Interviewer: The target is the crossover junction endodeoxyribonuclease RusA: METVRLELPIPPLVNHYWRHITIKGTPRTLISARGRDFRKNVMQIVGDEKKALKIDSRVKVNVVVCPPDRRKRDIDGYLKALLDSLTHAGVWLDDEQVDSIYITRGEVVKGGKAVVEILPMEV

The starting nanobody, numbered sequentially: QVQLQESGGGLVQPGGSLRLSCAASGSISSFSTMGWYRQAPGKQRELVAAIYPPFVEKYADSVKGRFTISRDNAKNTVYLQMNSLKPEDTAVYYCTAFDMRRGKDYWGQGTQVTVSS

Modelled complex:
């Protein structure tokens, strides 16, 4: 299995990916509208590029995140939405397969983006 | 804009060695992947070896233990040391680079490696 490369919209930060509500007095954590939109966009891109490969090996992941502006954002805050959406889109089977993540902040880009490089590792 | 230039190909006998070099012209960051693909006549292009950020090396199974990839970031140059060459290693070898900032692959023109008695 060769390297998989994707250009994605910028992921929402983790605090905007989940929605925390109470149903009949019980706390629940659900995916937010912003989270659902991001999953949908990622699934569309993965499908269009025929990259729902269901990688079943260990993987290493390299990421460049290009923010839409200079506002302060924690770099690790992108990872939950990113990894969850790639799992949901079927790039791999479970994000537990990810053995390493190397993430770097890129230049400011209008609208923001994320560039992802996925390395299937041999057993 | 990145341009890649391969060198070091040629004709060698089985069991021999060659070292390929690929110099990148233009601006390429250390957060980039550089590597080598090859294509034999009538076959699909295949990955031979690559160096991924930060320093992860990956090799095709057919070349493990015989080929070694290395990179000199100061010279923007990637090398492929090919030892114990076999006739099945005969191919055009292409240097590649992936600019993660732009999401774009760059390819060299290729250099011929021929392993024959």

Designer: All structures and outcomes here are computed predictions, untested by experiment.

Interviewer: The first step is F31E+R101H. What do the old residues touch?

Designer: The binder's Phe31 rests on the target's Val63, Val64, Tyr102 and Thr104, while Arg101's backbone hydrogen-bonds to target Lys113. The pair is predicted to impair binding, and no reliable pose emerges. A charge probably suits that largely nonpolar patch poorly.

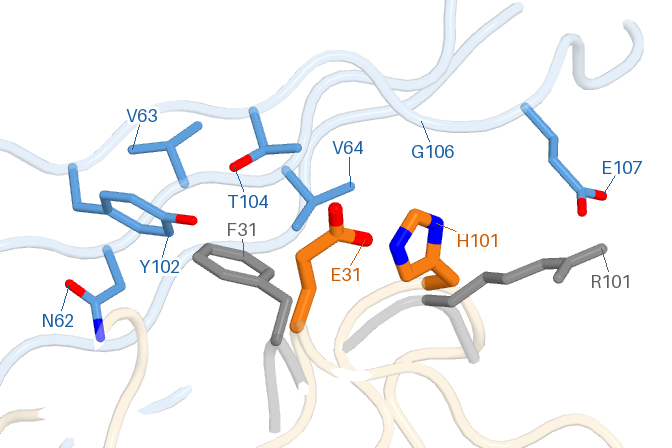
F31E+R101H near target Val63, Val64, Tyr102 and Thr104, with old side chains gray, new ones orange and target residues blue. The close-ups each come from a single predicted structure, whose polar contacts are dashed; some don't hold up in repeat predictions, and the text doesn't count them.

Interviewer: What about Y52K+P54I+M100E?

Designer: Tyr52 contacts the target's Thr3, Glu117 and Leu119, Pro54 meets its Tyr102, and Met100 covers its strand residues 62–64 and 115–117. The predicted loss is large, with the pose uncertain. Glutamate may be costly to bury where methionine lies.

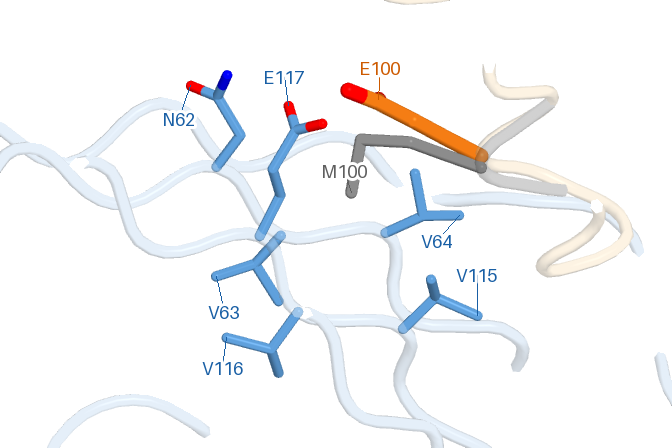
M100E, overlaid on the earlier pose, near target Val64, Val115 and Glu117.

Interviewer: And Y52N+G103R?

Designer: Tyr52's contacts include a hydrogen bond to target Thr3, while Gly103 grazes target Glu7 and Val115. This comes out behind in the prediction and has no dependable placement. Asparagine probably cannot cover the surface the ring does.

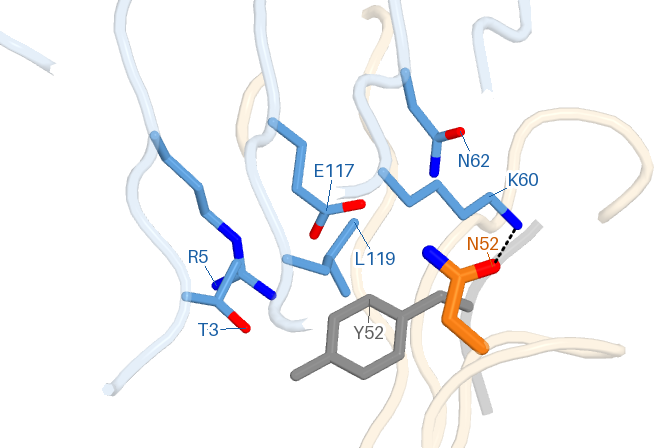
Y52N near target Thr3, Glu117 and Leu119.

Interviewer: How does T33R+Y52H+K58I fare?

Designer: Besides Tyr52, it replaces Thr33, which hydrogen-bonds to target Glu117, and Lys58, which bonds to the target backbone at Met1 and Pro120. It is predicted to impair binding severely, leaving the pose unresolved. Every Tyr52 replacement so far accompanies a loss, though never alone. The starting design stays.

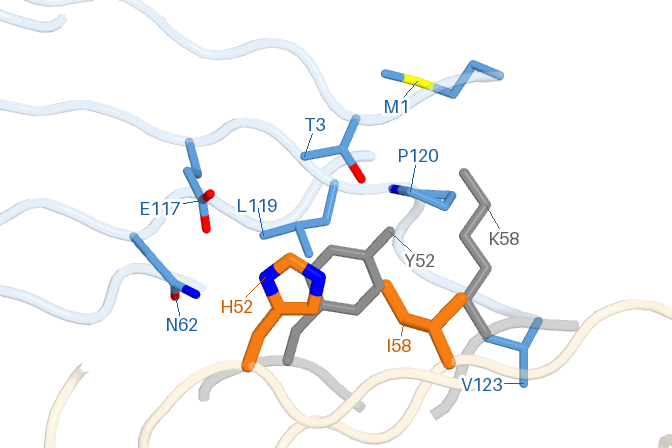
Y52H+K58I near target Met1, Thr3, Leu119 and Pro120.

Interviewer: What does P54L do by itself?

Designer: Pro54 lies against target Tyr102. Predicted binding is about unchanged, so proline stays. Leucine keeps that contact, but binder Pro53 loses its contacts and Arg101 its hydrogen bond, perhaps offsetting any benefit.

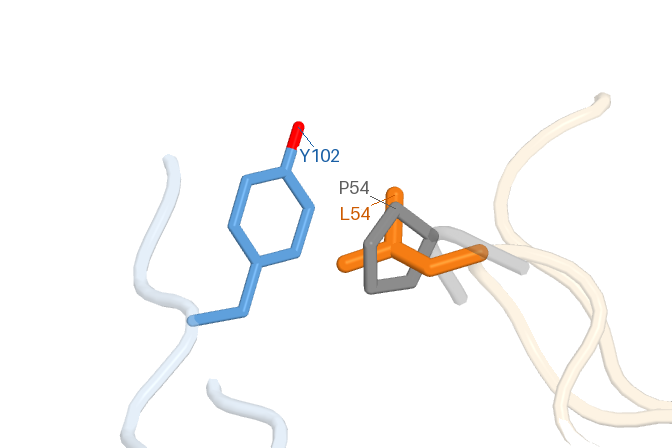
P54L beside target Tyr102.

Interviewer: Next is F31L+P53I+F98Y.

Designer: Phe31 covers the target's Val64 patch, Pro53 contacts its Asn62 and Tyr102, and Phe98 leans on its Arg5 and Val115. A large predicted loss follows, without a trustworthy pose. Shape may matter as well as hydrophobicity, but no single replacement can be blamed.

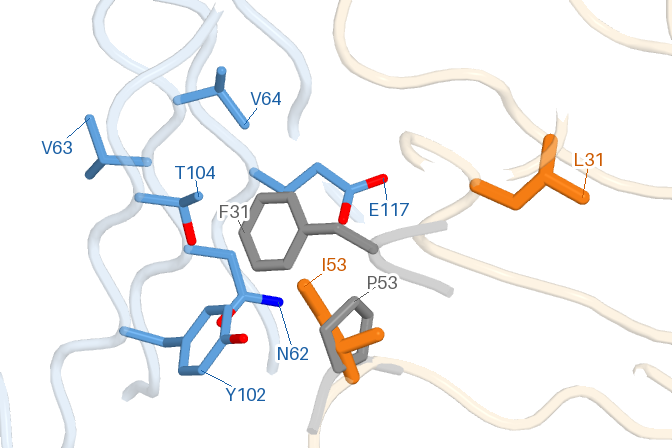
P53I+F31L near target Asn62, Val64 and Tyr102.

Interviewer: What happens with V56T+E57I+K58W?

Designer: In CDR2, Val56 touches target Leu119, Glu57 has no lasting contact, and Lys58 bonds to the target backbone. The set is predicted to improve binding and becomes the best design so far. Thr56 keeps Leu119 and adds a hydrogen bond to target Lys60, Trp58 rests on target Pro120, and Ile57 brushes target Glu122. The added hydroxyl and broad ring plausibly both help.

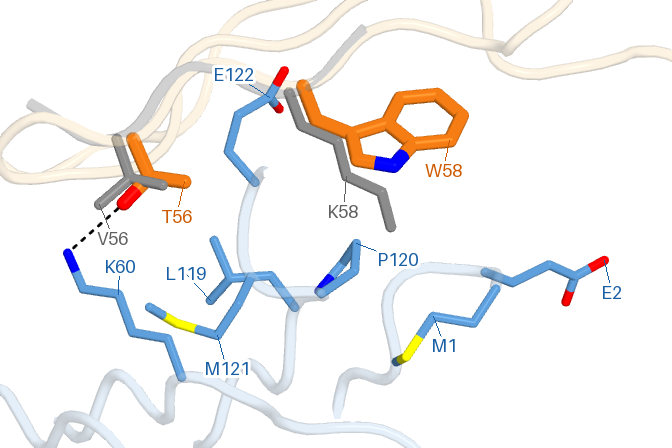
V56T+K58W near target Lys60, Leu119 and Pro120.

Interviewer: Then T33E+P53V on top of that?

Designer: Thr33 bonds to target Glu117, and Pro53's backbone to target Asn62. This comes out ahead in the prediction and is carried forward. The pose shifts: Glu33 forms a salt bridge with target Arg5 and a hydrogen bond with Asn62, while Val53 keeps the backbone bond and meets target Tyr102. Trp58 also reaches target Met1 and Thr3. These additions seem to outweigh having Glu33 near the like-charged Glu117.

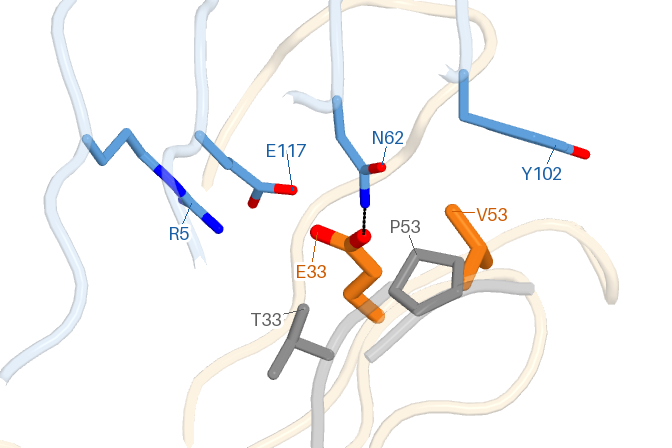
T33E+P53V near target Arg5, Asn62, Tyr102 and Glu117.

Interviewer: What about P54L in this background?

Designer: Pro54 still sits against target Tyr102. This time there is a predicted gain, giving a new best design so far. Leu54 holds that contact, binder Met100 joins it, and Val53 now packs against target Asn62, although Tyr52 and Val53 each lose a hydrogen bond. Leucine's value apparently depends on its neighbours, perhaps because the loop settles differently without either proline.

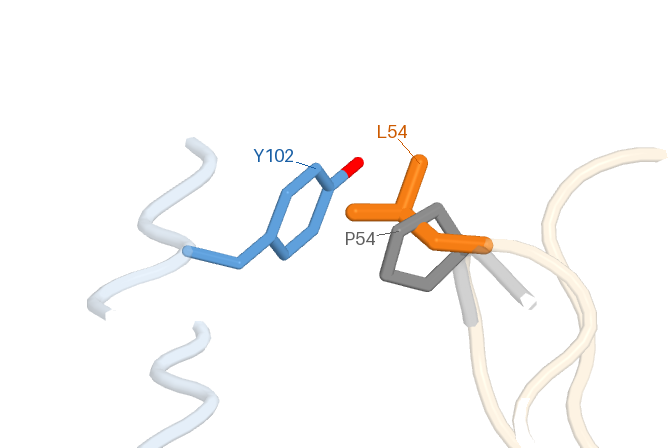
P54L next to target Tyr102.

Interviewer: Where does F31S+F98R+D105N lead?

Designer: Phe31 now only skims target Tyr102. Phe98 covers the target's Arg5, Val64 and Val115, and Asp105 pairs with that arginine. The variant falls far behind in the prediction, with no clear pose. Adding a positive charge beside Arg5 while removing its acidic partner is a likely cause.

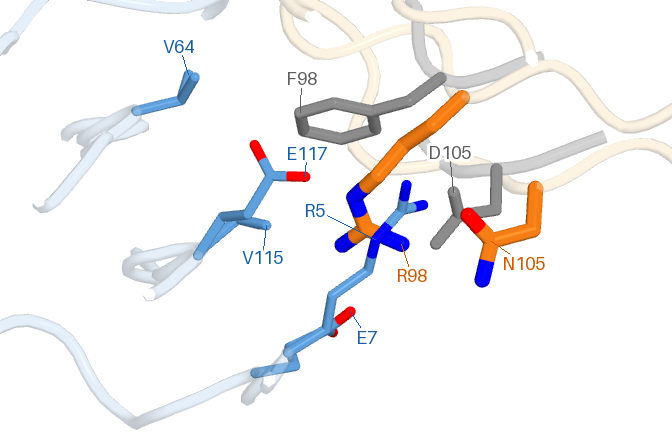
F98R+D105N near target Arg5, Val64 and Val115.

Interviewer: And I57N+F98Y+G103I?

Designer: Ile57 grazes target Val123, Phe98 sits as before, and Gly103's backbone bonds to target Lys113. The predicted loss is large. Tyr98 gains a hydrogen bond to target Glu7, Ile103 contacts the target's Glu7, Cys66, Lys113 and Val115, and Asn57 finds no steady partner. However, the pose moves and Tyr52 leaves target Glu117 and Leu119, so the new contacts may come at CDR2's expense.

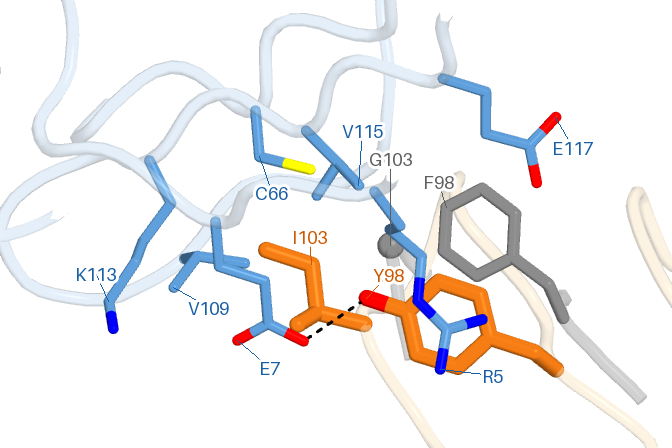
F98Y+G103I near target Arg5, Glu7, Lys113 and Val115.

Interviewer: What of V53I+T56H+D105G?

Designer: Val53 fits against the target's Asn62 and Tyr102, Thr56 contacts its Lys60 and Val123, and Asp105 pairs with its Arg5. The combination is predicted to impair binding greatly, and its placement is unreliable. Glycine cannot form the salt bridge, and the two larger residues may crowd CDR2.

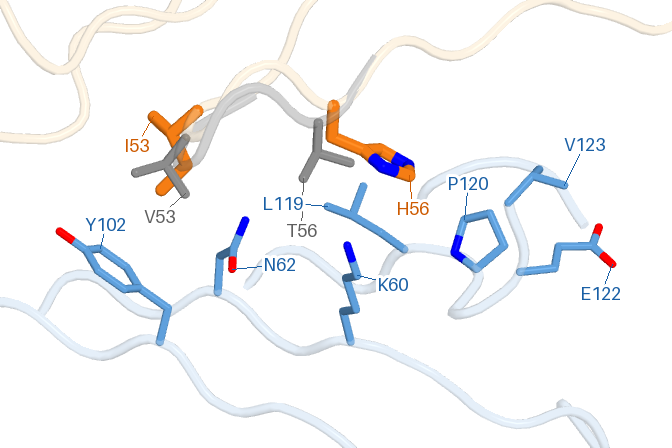
T56H+V53I near target Lys60, Asn62 and Tyr102.

Interviewer: How about F31V+L54F+I57V?

Designer: Leu54 lies on target Tyr102, while Phe31 and Ile57 touch the target only lightly. This lands far behind in the prediction, with no settled pose. Phenylalanine may be too bulky at 54, or Phe31 may support its own loop; the contacts do not decide it.

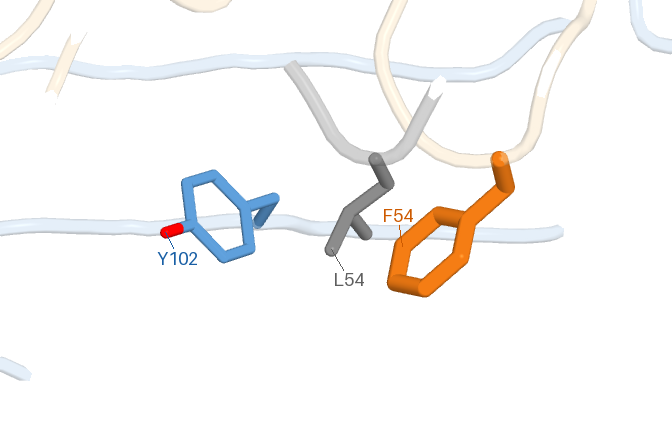
L54F beside target Tyr102.

Interviewer: And F31I+L54E+I57E at the same positions?

Designer: The same contacts are at stake. Again the predicted loss is large and the pose doubtful. Glutamate is probably a poor partner for the ring of target Tyr102, though the other replacements may contribute.

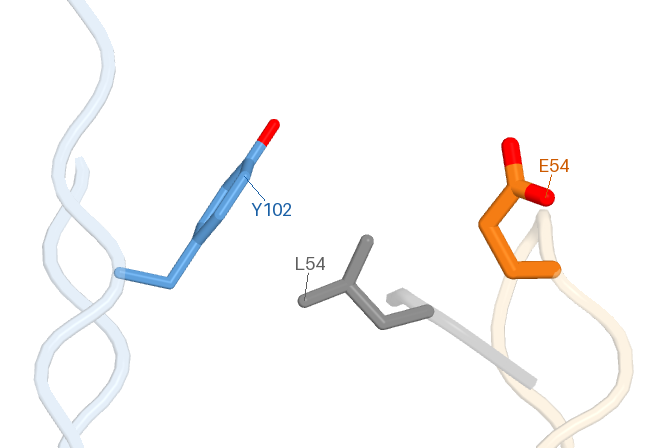
L54E, overlaid on the earlier pose, beside target Tyr102.

Interviewer: What does W58Q do alone?

Designer: Trp58 hydrogen-bonds to the backbone of target Met1 and covers target Thr3 and Pro120. Replacing it is predicted to impair binding sharply. Gln58 makes only a hydrogen bond to Thr3, and polar contacts regained by binder Glu33 and Tyr52 do not compensate. The ring's broad packing seems to be what counts.

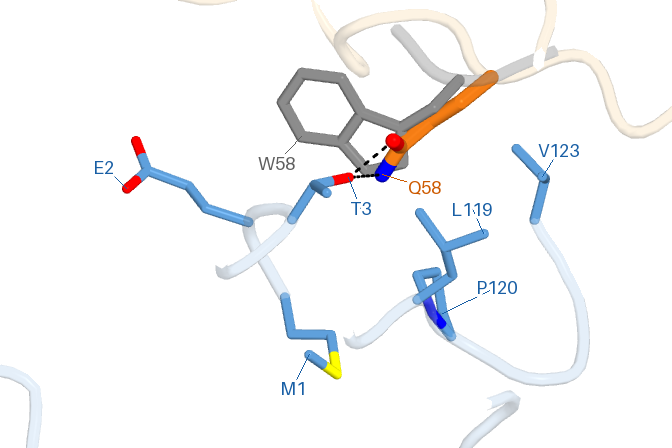
W58Q near target Met1, Thr3 and Pro120.

Interviewer: Next comes F55D+D99N+G103V.

Designer: Phe55 and Asp99 have no stable target contacts, and Gly103's backbone bonds to target Lys113. The result is a predicted gain and becomes the best design so far. Val103 nestles against the target's Val64, Lys113 and Val115, taking over both valines from Phe98. Binder Arg101 now bonds to target Arg105's backbone, and Arg102 meets target Glu107. Filling that nonpolar patch may help, although Asp55 and Asn99 could act indirectly without touching the target.

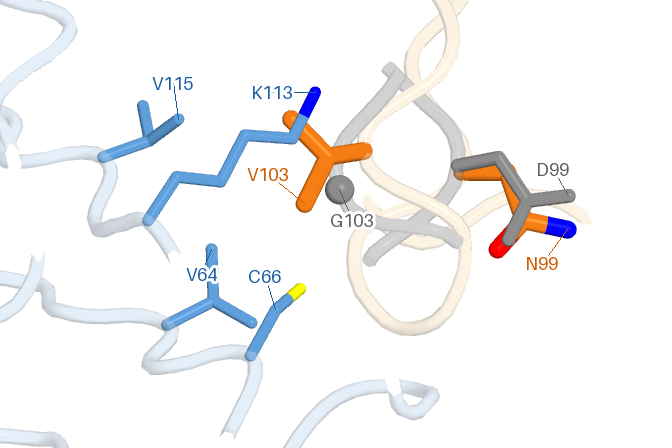
G103V+D99N near target Val64, Lys113 and Val115.

Interviewer: What follows from E33V+L54T+R101P?

Designer: Glu33 now just sits near target Glu117, Leu54 contacts target Tyr102, and Arg101 bonds to the target backbone at Arg105 and Glu107. The prediction shows a large loss and no firm pose. Proline lacks a backbone NH and arginine's reach, which could break those bonds, and threonine offers less nonpolar surface than leucine.

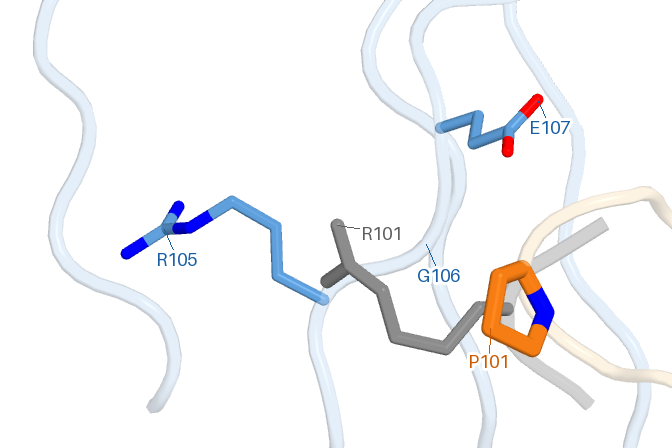
R101P, overlaid on the earlier pose, near target Arg105, Gly106 and Glu107.

Interviewer: And V53A by itself?

Designer: Val53 rests against target Asn62 and Tyr102. Trimming it puts the design far behind in the prediction, with the pose uncertain. Alanine presumably leaves a gap at that spot.

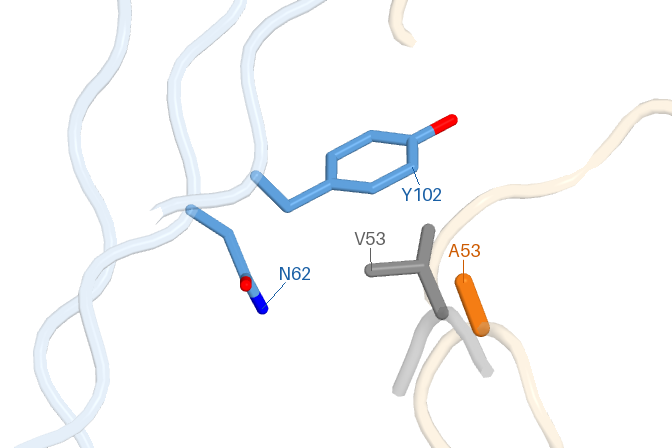
V53A, overlaid on the earlier pose, near target Asn62 and Tyr102.

Interviewer: What about E33S+V103A+D105E?

Designer: Glu33 neighbours target Glu117, Val103 fills the patch by target Val64 and Val115, and Asp105 pairs with target Arg5. This is predicted to impair binding. Ser33 hydrogen-bonds to Arg5 and Glu105 keeps the salt bridge, but Ala103 retains only a backbone bond to target Lys113. Phe98 returns to the valines, while Tyr52, Leu54 and Arg102 each lose a packing contact. Reduced packing probably outweighs the relief of charge repulsion.

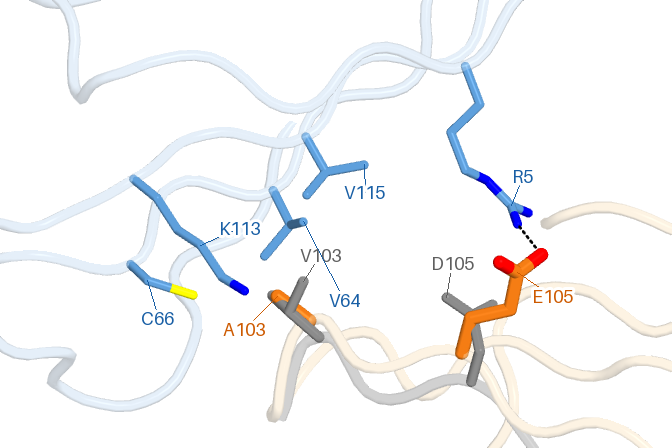
V103A+D105E near target Arg5, Val64, Lys113 and Val115.

Interviewer: Which design is best overall?

Designer: The one carrying T33E+P53V+P54L+F55D+V56T+E57I+K58W+D99N+G103V. It is far ahead of the start in predicted binding, and its interface is modelled with confidence.

Its sequence is: QVQLQESGGGLVQPGGSLRLSCAASGSISSFSEMGWYRQAPGKQRELVAAIYVLDTIWYADSVKGRFTISRDNAKNTVYLQMNSLKPEDTAVYYCTAFNMRRVKDYWGQGTQVTVSS

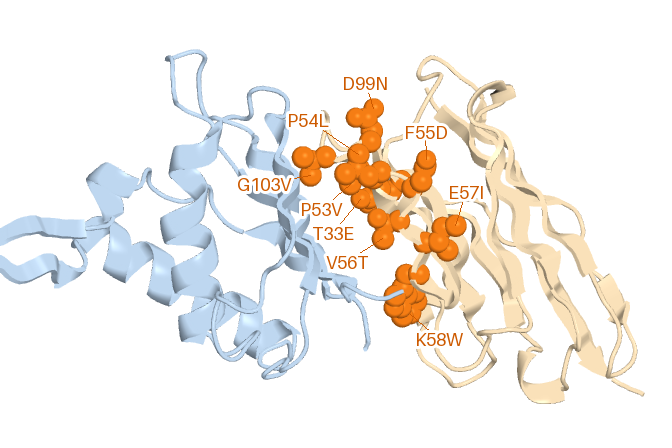
The final complex, with the target pale blue, the binder pale orange and side chains that differ from the start as orange spheres.

Interviewer: What does this target want from a binder?

Designer: The predictions favor nonpolar side chains of fitting size across the target's strands. Single replacements give the firmest evidence: tryptophan at binder position 58 over target Thr3 and Pro120, valine rather than alanine at 53 against Asn62 and Tyr102, and, in the right background, leucine at 54 on Tyr102.

Less directly, they favor binder Tyr52 on the target's Thr3, Glu117 and Leu119, Met100 and Val103 around its Val64, and Phe98 against its Arg5. Polar anchors complete the interface: binder Asp105 with target Arg5, Thr56 with target Lys60, and Arg101 with the target backbone at 105 and 107.

They argue against shrinking the packing residues, putting charges on nonpolar patches, removing the acid at binder position 105, or adding contacts that displace CDR2. Every step replacing Phe31 or Tyr52 also brings a predicted loss, though always alongside other replacements.